A minibinder against a Scopulibacillus SLAP domain-containing protein

The target was a SLAP domain-containing protein from Scopulibacillus, possibly just one domain of it: MQQLLFHEKWEKALSKEDRILIEEIFHQSRGKEDLALQNIRVARNYQQDILASVLIENRTGKRVSLPFTLLYYEKSCKVAEYYFADYDLDVPPYTSMPWTFIFPADHVLNEPNLSEWHLELKKT

The starting design was a helical minibinder of 82 residues: SSPLSITLDEAVEIIARHLEKYGGDEEAIRRAARRLARKYLDDPGGVFPLLFKVSLVFGAKSNEEAFELADDIRDELDRAAQ

Computed backbone of the complex, before any changes:
């Protein structure tokens, strides 16, 4: 049975509103994919980085961890790409976990409009 | 109130100094610092989620960095408010 888990630091950082939203996304998920990245929110910071928050849904019996490369798309346009290696990210089997992926501004290839976005795991 | 012996302006200065290390627009920094200071004075126990979000907005490069900055700001506010 899939479980929702928050990294220990997220427990302090979550507002009530954000916890409710994430719980809703988790309970309404109908995906069957081995690994899915469900959108929570996206924003830019003042350094022009892209902050993409997703619910990572691991539906396998194996742990999911870094490193990996993510692609940030808006529709069919690749807007950003980054190799993530330095987060303390470890998603247990059959576990969904929220996470914010920060794409540095110098890895943003096209101007984002922050709509119709998704993350993809880069194939090797 | 006796538990919080800090003014809005004092809280704003503490927060702004921490956010300034990322550079950026001074007006945006002061606006965010004022919002955070008001939240702290109104609800000091509930300010941390907003501190964390603002840390990400201003340029923290990881969740861990944003958490650390939010902790540092909260600790300094608490010490100043004693």
């Amino acid at each position: 049975m899939q479980q929702l888990l928050f990294h220990e630091k997220w427990e302090k950082a979550l507002s009530k509103e954000d916890r409710i939203l994430i719980e809703e996304i988790f309970h309404q998920s109908r995906g069957k994919e081995d690994l899915a990245l469900q959108n929570i929110r996206v924003a830019r910071n003042y350094q022009q980085d892209i902050l993409a928050s997703v619910l990572i849904e691991n539906r396998t019996g194996k742990r999911v961890s870094l490193p990996f490369t993510l692609l940030y798309y808006e529709k069919s346009c690749k807007v950003a790409e980054y190799y993530f290696a330095d987060y303390d990210l470890d998603v247990p089997p059959y576990t969904s976990m929220p996470w914010t992926f920060i794409f540095p501004a110098d890895h943003v290839l096209n101007e984002p409009n922050l709509s119709e976005w998704h993350l993809e795991l880069k194939k090797t | 109130s006796s538990p919080l012996s800090i003014t809005l302006d004092e809280a704003v200065e503490i927060i702004a100094r921490h956010l300034e290390k990322y550079g950026g627009d001074e007006e945006a920094i002061r606006r965010a610092a004022r919002r955070l200071a008001r939240k702290y004075l109104d609800d000091p126990g509930g300010v941390f989620p907003l501190l964390f979000k603002v840390s990400l907005v201003f340029g923290a490069k990881s969740n861990e960095e944003a958490f650390e900055l939010a902790d540092d700001i909260r600790d300094e506010l608490d010490r100043a408010a004693q």

The site on the target combined helical residues, including Lys9, Trp10, Lys12, Ala13 and Asp18, with strand residues such as Asn45, Leu51, Trp99, Thr100 and Ile102, and loops bearing Tyr46, Gln47, Tyr87 and Asp88. The binder met it mainly through helix 3, helix 4 and the loop between them.

Every structure and outcome here was computed, so all statements about binding are predictions rather than measurements. Each mutant was built on, and compared with, the best design so far, the incumbent.

We began in binder helix 3 with p.Phe52Leu, a far poorer predicted binder. The phenylalanine had rested against target Ala13, and with leucine the complex could not be placed reliably. An alanine offers little side chain to grip, so a broad ring may have been needed to cover it.

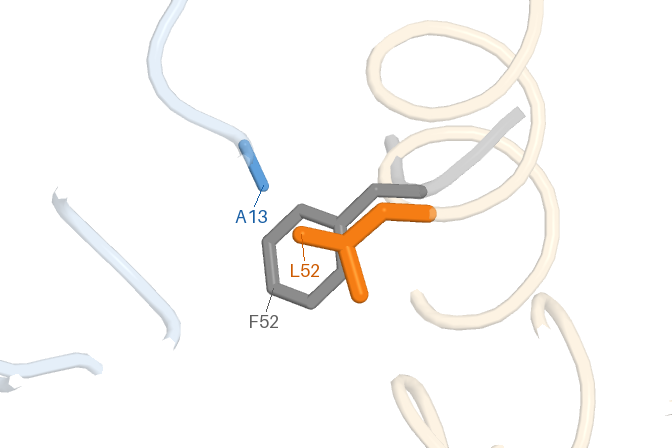
Binder p.Phe52Leu beside target Ala13, with the old side chain gray, the new one orange and target residues blue. The close-ups each come from a single predicted structure, whose polar contacts are dashed; the text follows the consensus of the predictions, so the two can differ.

One turn along, p.Leu56Phe left predicted binding about the same. Leucine had packed on target Leu51 and made a backbone hydrogen bond to Asn45. Phenylalanine touched Leu51, Thr100 and Ile102, but that bond disappeared, as did one from binder Glu64 to the backbone of target Asp88. Gains and losses perhaps cancelled, and leucine stayed.

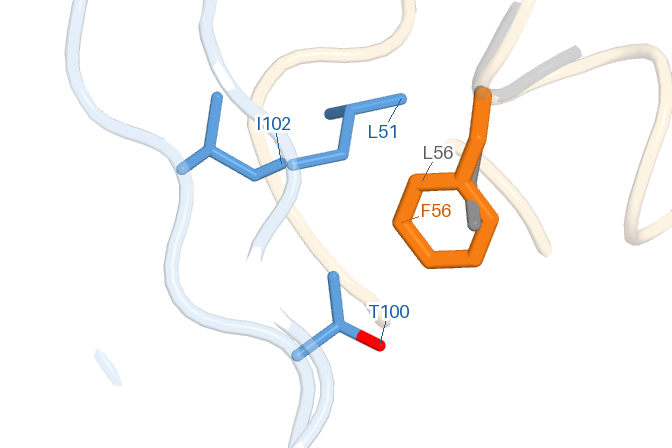
Binder p.Leu56Phe with target Leu51, Thr100 and Ile102.

With p.Leu56Ala, the modelled interface deteriorated sharply, and no dependable binding arrangement emerged. A methyl group probably could not reach target Leu51, leaving a gap where leucine or phenylalanine had supplied nonpolar bulk.

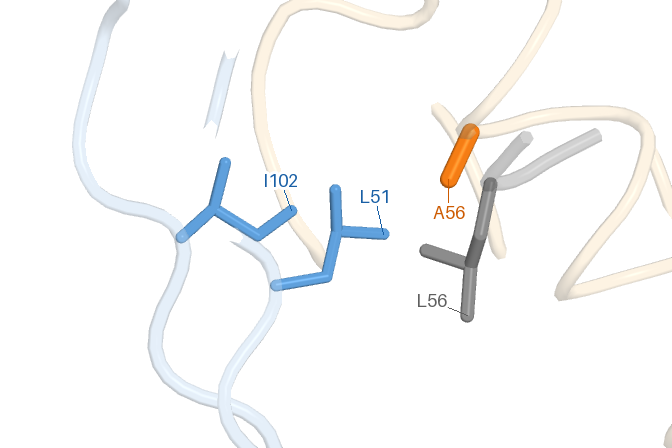
Binder p.Leu56Ala with target Leu51 and Ile102.

In the loop after helix 3, p.Ser62Val was computed to be unfavorable. Serine had lain against target Tyr87, whereas the mutant's position on the target was uncertain. A branched, nonpolar side chain may have suited this turn less well than a small polar one.

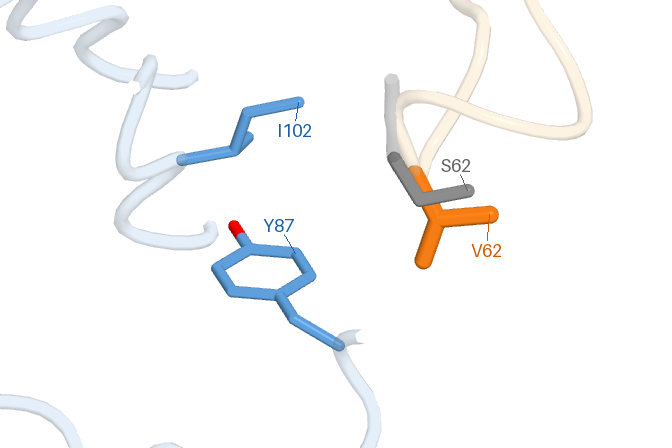
Binder p.Ser62Val with target Tyr87 and Ile102.

The mutation p.Leu56Ile was predicted to diminish binding, and leucine's contacts with target Asn45 and Leu51 gave way to an ill-defined complex. The two residues are isomers, which pointed to shape: isoleucine branches right beside the backbone, where leucine and phenylalanine do not.

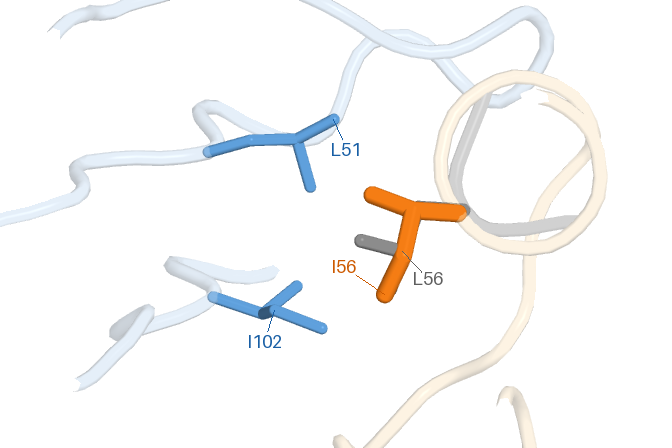
Binder p.Leu56Ile with target Leu51 and Ile102.

The loop mutant p.Gly46Asn was neither a better nor a poorer predicted binder. Neither residue kept up any contact with the target, and the glycine remained.

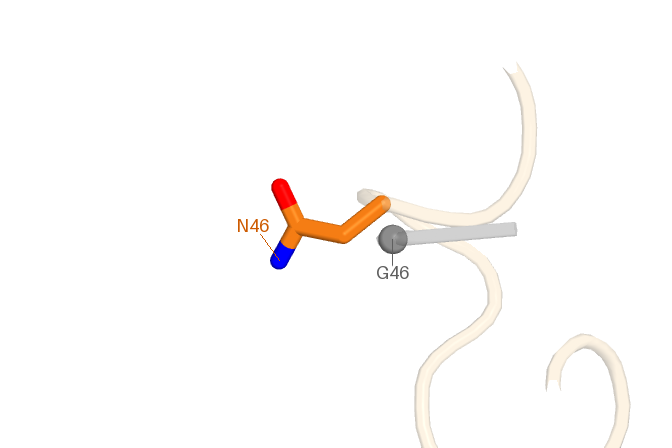
Binder p.Gly46Asn, with no target residue near enough to draw.

Back in helix 3, p.Leu56Val gave a poorer predicted binder, with no trustworthy docking. Valine is shorter than the leucine that had reached target Leu51, and it branches like isoleucine. Together, the substitutions suggested that this position needed bulk carried well out from the helix.

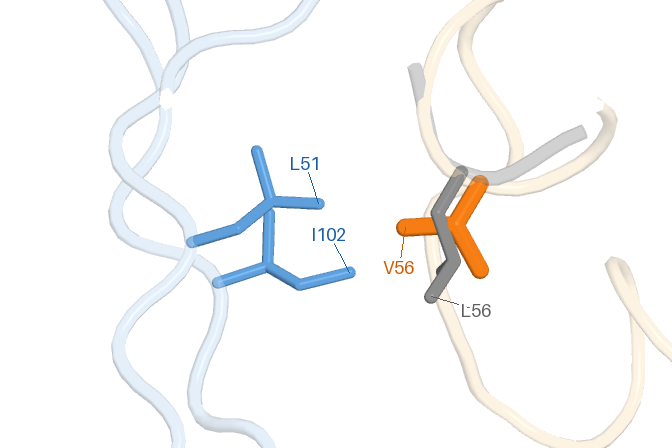
Binder p.Leu56Val with target Leu51 and Ile102.

In helix 4, p.Phe67Met was computed to be neutral. The ring had packed on target Lys9 and Lys12, while methionine kept only Lys12. Binder Glu64 meanwhile traded its hydrogen bond to target Asp88 for a salt bridge with Lys9. Either side chain could presumably lie along a lysine's hydrocarbon stem, and the incumbent stood.

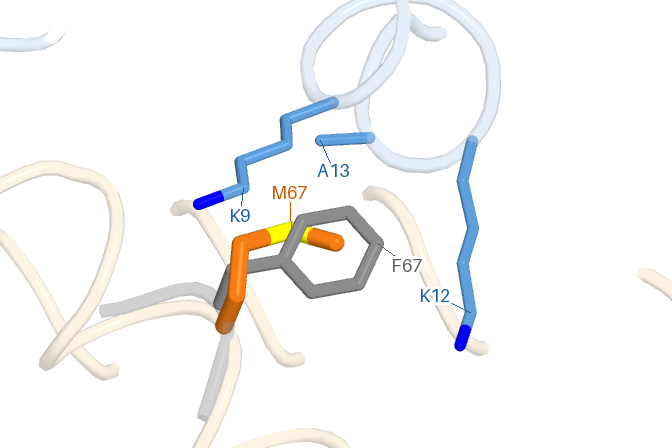
Binder p.Phe67Met with target Lys9, Lys12 and Ala13.

Farther along that helix, p.Asp71Glu was predicted to boost binding and became the incumbent. Curiously, aspartate's salt bridge with target Lys12 vanished, and glutamate found no lasting partner. Binder Glu64 again switched from target Asp88 to Lys9, but that had also happened in the neutral p.Phe67Met, so the contacts did not explain the gain. Glutamate's greater liking for helices may have helped.

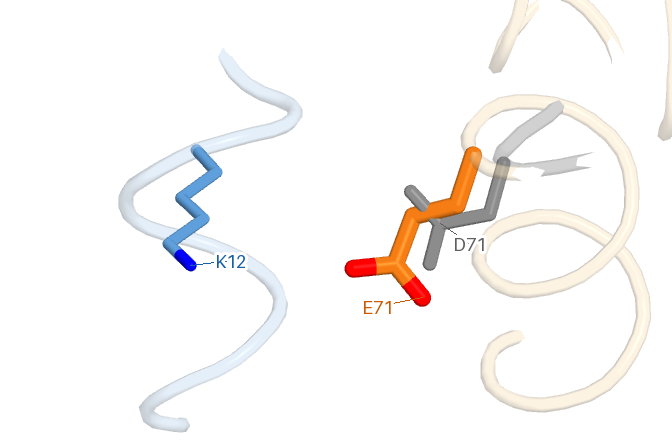
Binder p.Asp71Glu with target Lys12.

On this new background, p.Phe58Tyr was computed to be strongly unfavorable. Phenylalanine, in helix 3, had packed on target Tyr46, and adding a single hydroxyl left the binding mode unresolved. That polar group may have lacked room or a hydrogen-bonding partner.

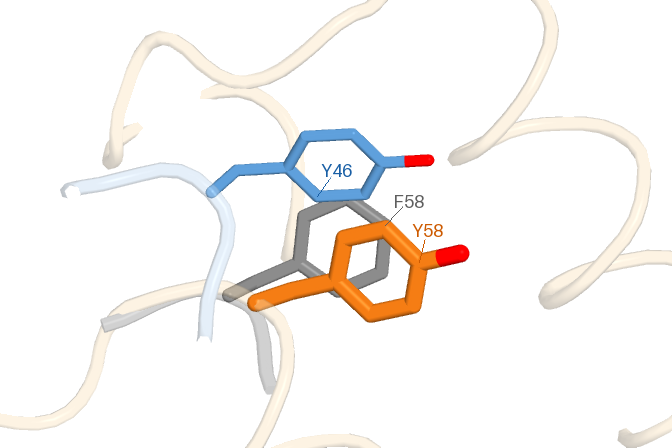
Binder p.Phe58Tyr with target Tyr46.

The loop mutation p.Lys61Arg was predicted to diminish binding greatly. Lysine had formed a salt bridge with target Asp49, and the arginine mutant yielded no convincing complex. The charge was conserved, so the bulkier guanidinium group may have fitted badly in this particular design.

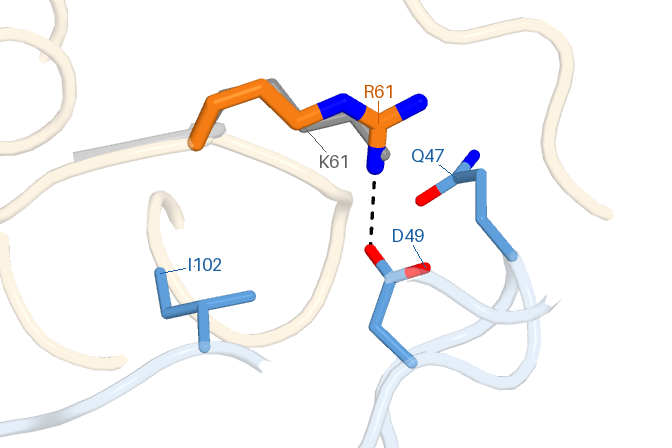
Binder p.Lys61Arg with target Gln47, Asp49 and Ile102.

With p.Val57Met, in helix 3, the modelled interface improved greatly, and this mutant took over as the incumbent. Valine had packed on target Tyr46. Methionine packed on Asn45 instead and preserved the backbone-to-backbone hydrogen bond with Tyr46, while binder Phe58 regained a backbone hydrogen bond to target Gln47 that had lapsed along the way. The longer, unbranched side chain plausibly seated the end of the helix better.

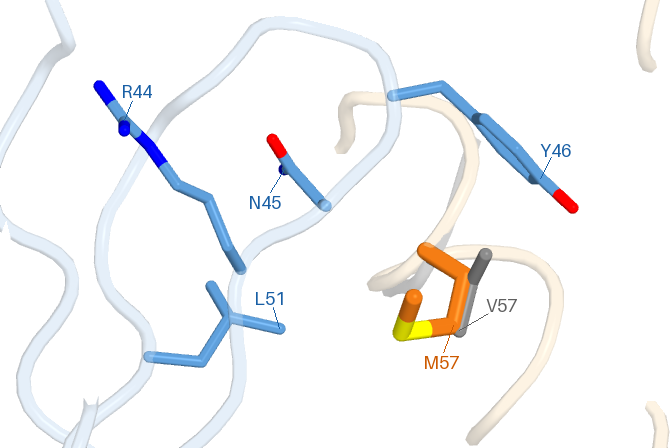
Binder p.Val57Met with target Arg44, Asn45, Tyr46 and Leu51.

Next came p.Lys61Met, a much poorer predicted binder. By now the lysine only grazed target Tyr87 and Ile102, and methionine grazed Ile102 alone. Yet binder Leu56 and Met57 both lost their contacts with target Asn45, and binder Lys53 was no longer near the like-charged target Arg41. Removing the charge at position 61 may have shifted the neighboring helix.

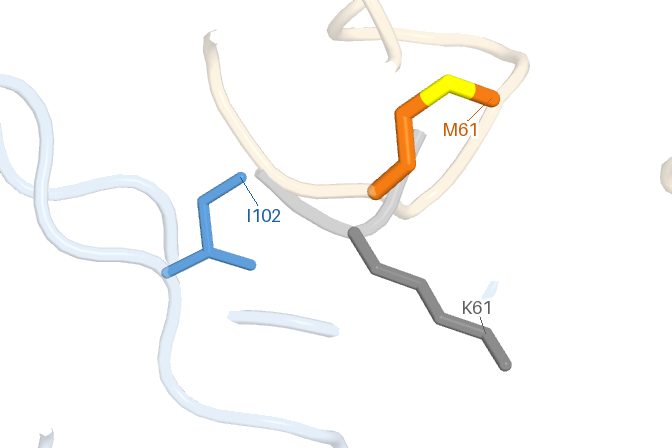
Binder p.Lys61Met with target Ile102.

In helix 1, p.Tyr22Ser made the modelled interface deteriorate badly. The position's backbone hydrogen bond with target Gln47 survived, but the one from binder Phe58 went, and binder Met57 now packed on target Tyr46. I would infer that the tyrosine ring had helped brace this part of the binder.

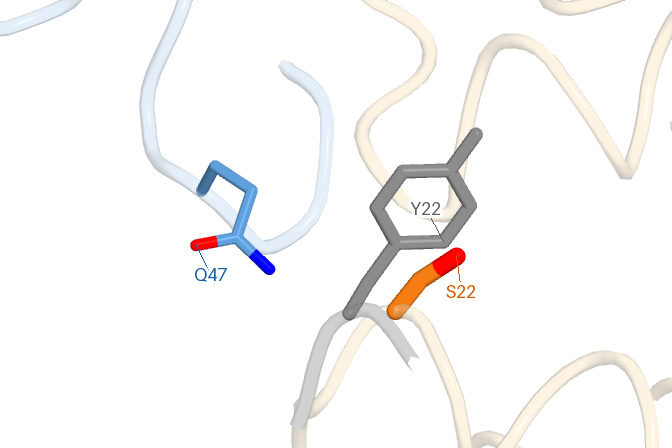
Binder p.Tyr22Ser with target Gln47.

At the start of helix 4, p.Asn63Pro gave a better predicted binder and was carried forward. Asparagine had hydrogen-bonded to the backbone of target Thr100, whereas proline nestled against Trp10, Tyr87, Trp99 and Thr100. Proline suits the first turn of a helix and packs well on aromatic rings, which probably outweighed the lost bond. Elsewhere, binder Lys53 no longer sat close to target Arg41, and binder Glu64 left target Lys9 to lie near the like-charged Asp88.

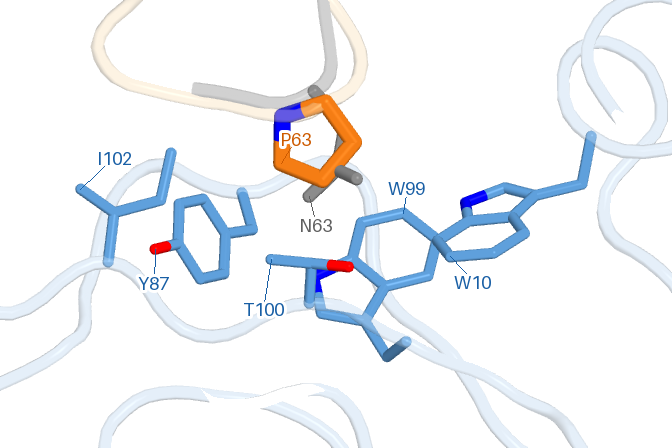
Binder p.Asn63Pro with target Trp10, Tyr87, Trp99, Thr100 and Ile102.

In helix 2, p.Ala28His made no real difference to predicted binding. Both residues packed on target Tyr46, so there seemed to be room for a ring but no reward for it. Alanine was retained.

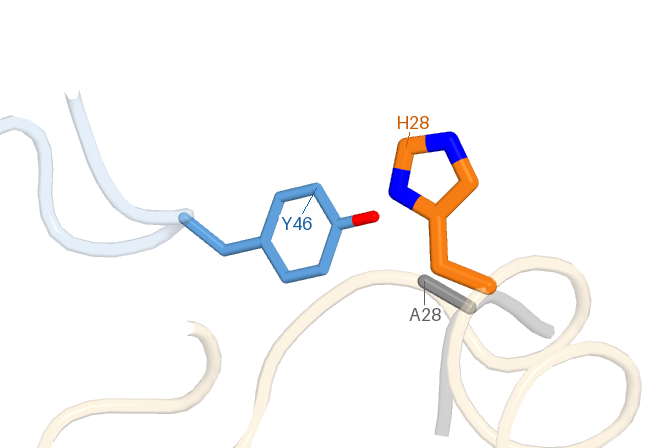
Binder p.Ala28His with target Tyr46.

Tried again on an incumbent now carrying Met57 and Pro63, p.Lys61Arg was computed to be neutral and was not kept. Arginine, like lysine, merely brushed target Tyr87 and Ile102. With no salt bridge to Asp49 left to disturb, its shape may have mattered less. The same mutation could evidently fare quite differently on different backgrounds.

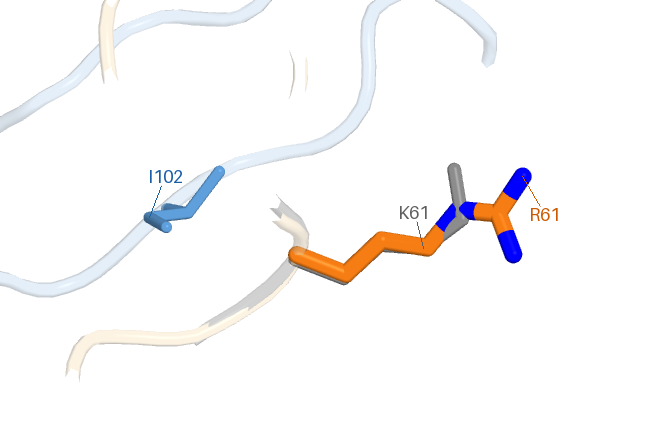
Binder p.Lys61Arg with target Ile102.

With p.Glu64Asp, the modelled interface held about level. Glutamate had pressed against target Asp88. Aspartate gained a salt bridge with Lys9 and a hydrogen bond to the Asp88 backbone, though it remained near that negative charge. These exposed polar contacts perhaps gained little over contact with water, and glutamate stayed.

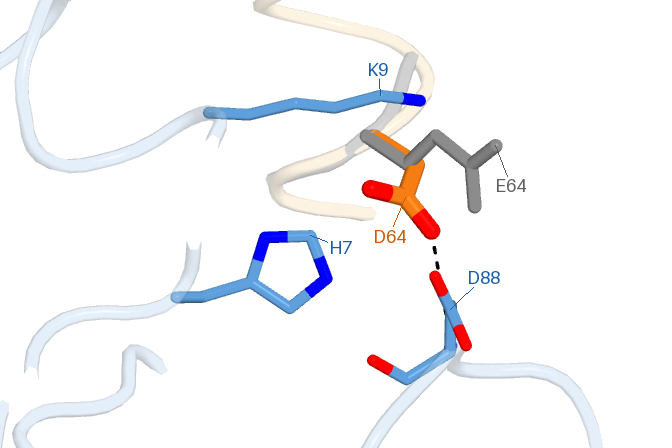
Binder p.Glu64Asp with target His7, Lys9 and Asp88.

The loop mutation p.Asp43Glu left predicted binding essentially unchanged and was set aside. Neither acidic side chain engaged the target in any sustained way.

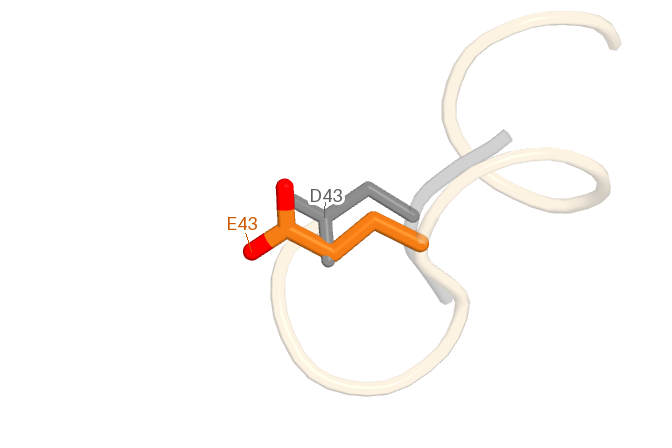
Binder p.Asp43Glu, with no target residue close enough to show.

The best design overall therefore carried p.Val57Met, p.Asn63Pro and p.Asp71Glu. It was a far better predicted binder than the start, with a confidently modelled interface.

Its sequence was: SSPLSITLDEAVEIIARHLEKYGGDEEAIRRAARRLARKYLDDPGGVFPLLFKVSLMFGAKSPEEAFELAEDIRDELDRAAQ

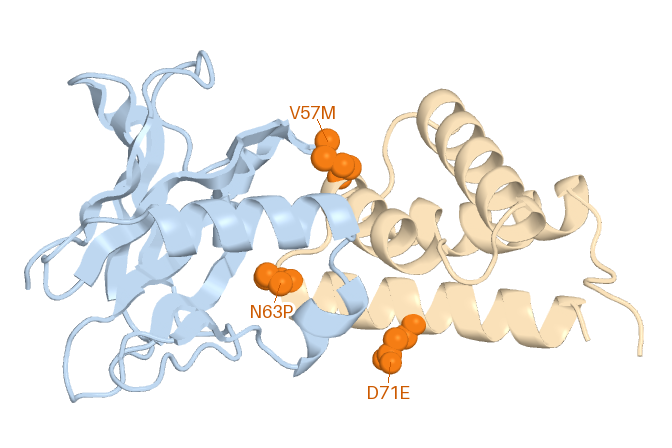
The final complex, with the target pale blue, the binder pale orange and side chains that differ from the start as orange spheres.

So what did this target want? The predictions favored nonpolar packing along binder helix 3: Phe52 over target Ala13, leucine or phenylalanine at 56, methionine at 57 against target Asn45, and Phe58 on target Tyr46, secured by backbone hydrogen bonds to target residues 45 to 47. They also favored a large ring at binder position 22, a small serine at 62, proline at 63 among the target's aromatic residues, and glutamate at 71. Binder Phe48, Pro49 and Lys53 kept their contacts around target Ala13 and Asp18, but were never varied.

The changes to avoid, by these predictions, were shrinking binder residues 22 or 52, putting small or beta-branched side chains at 56 or valine at 62, and adding a hydroxyl at 58. Lysine was the safest choice at 61, where methionine was costly and arginine depended on the background. Binder positions 28, 43, 46, 64 and 67 tolerated the substitutions tried. Throughout, well-shaped packing appeared to be a better guide to predicted binding than added salt bridges.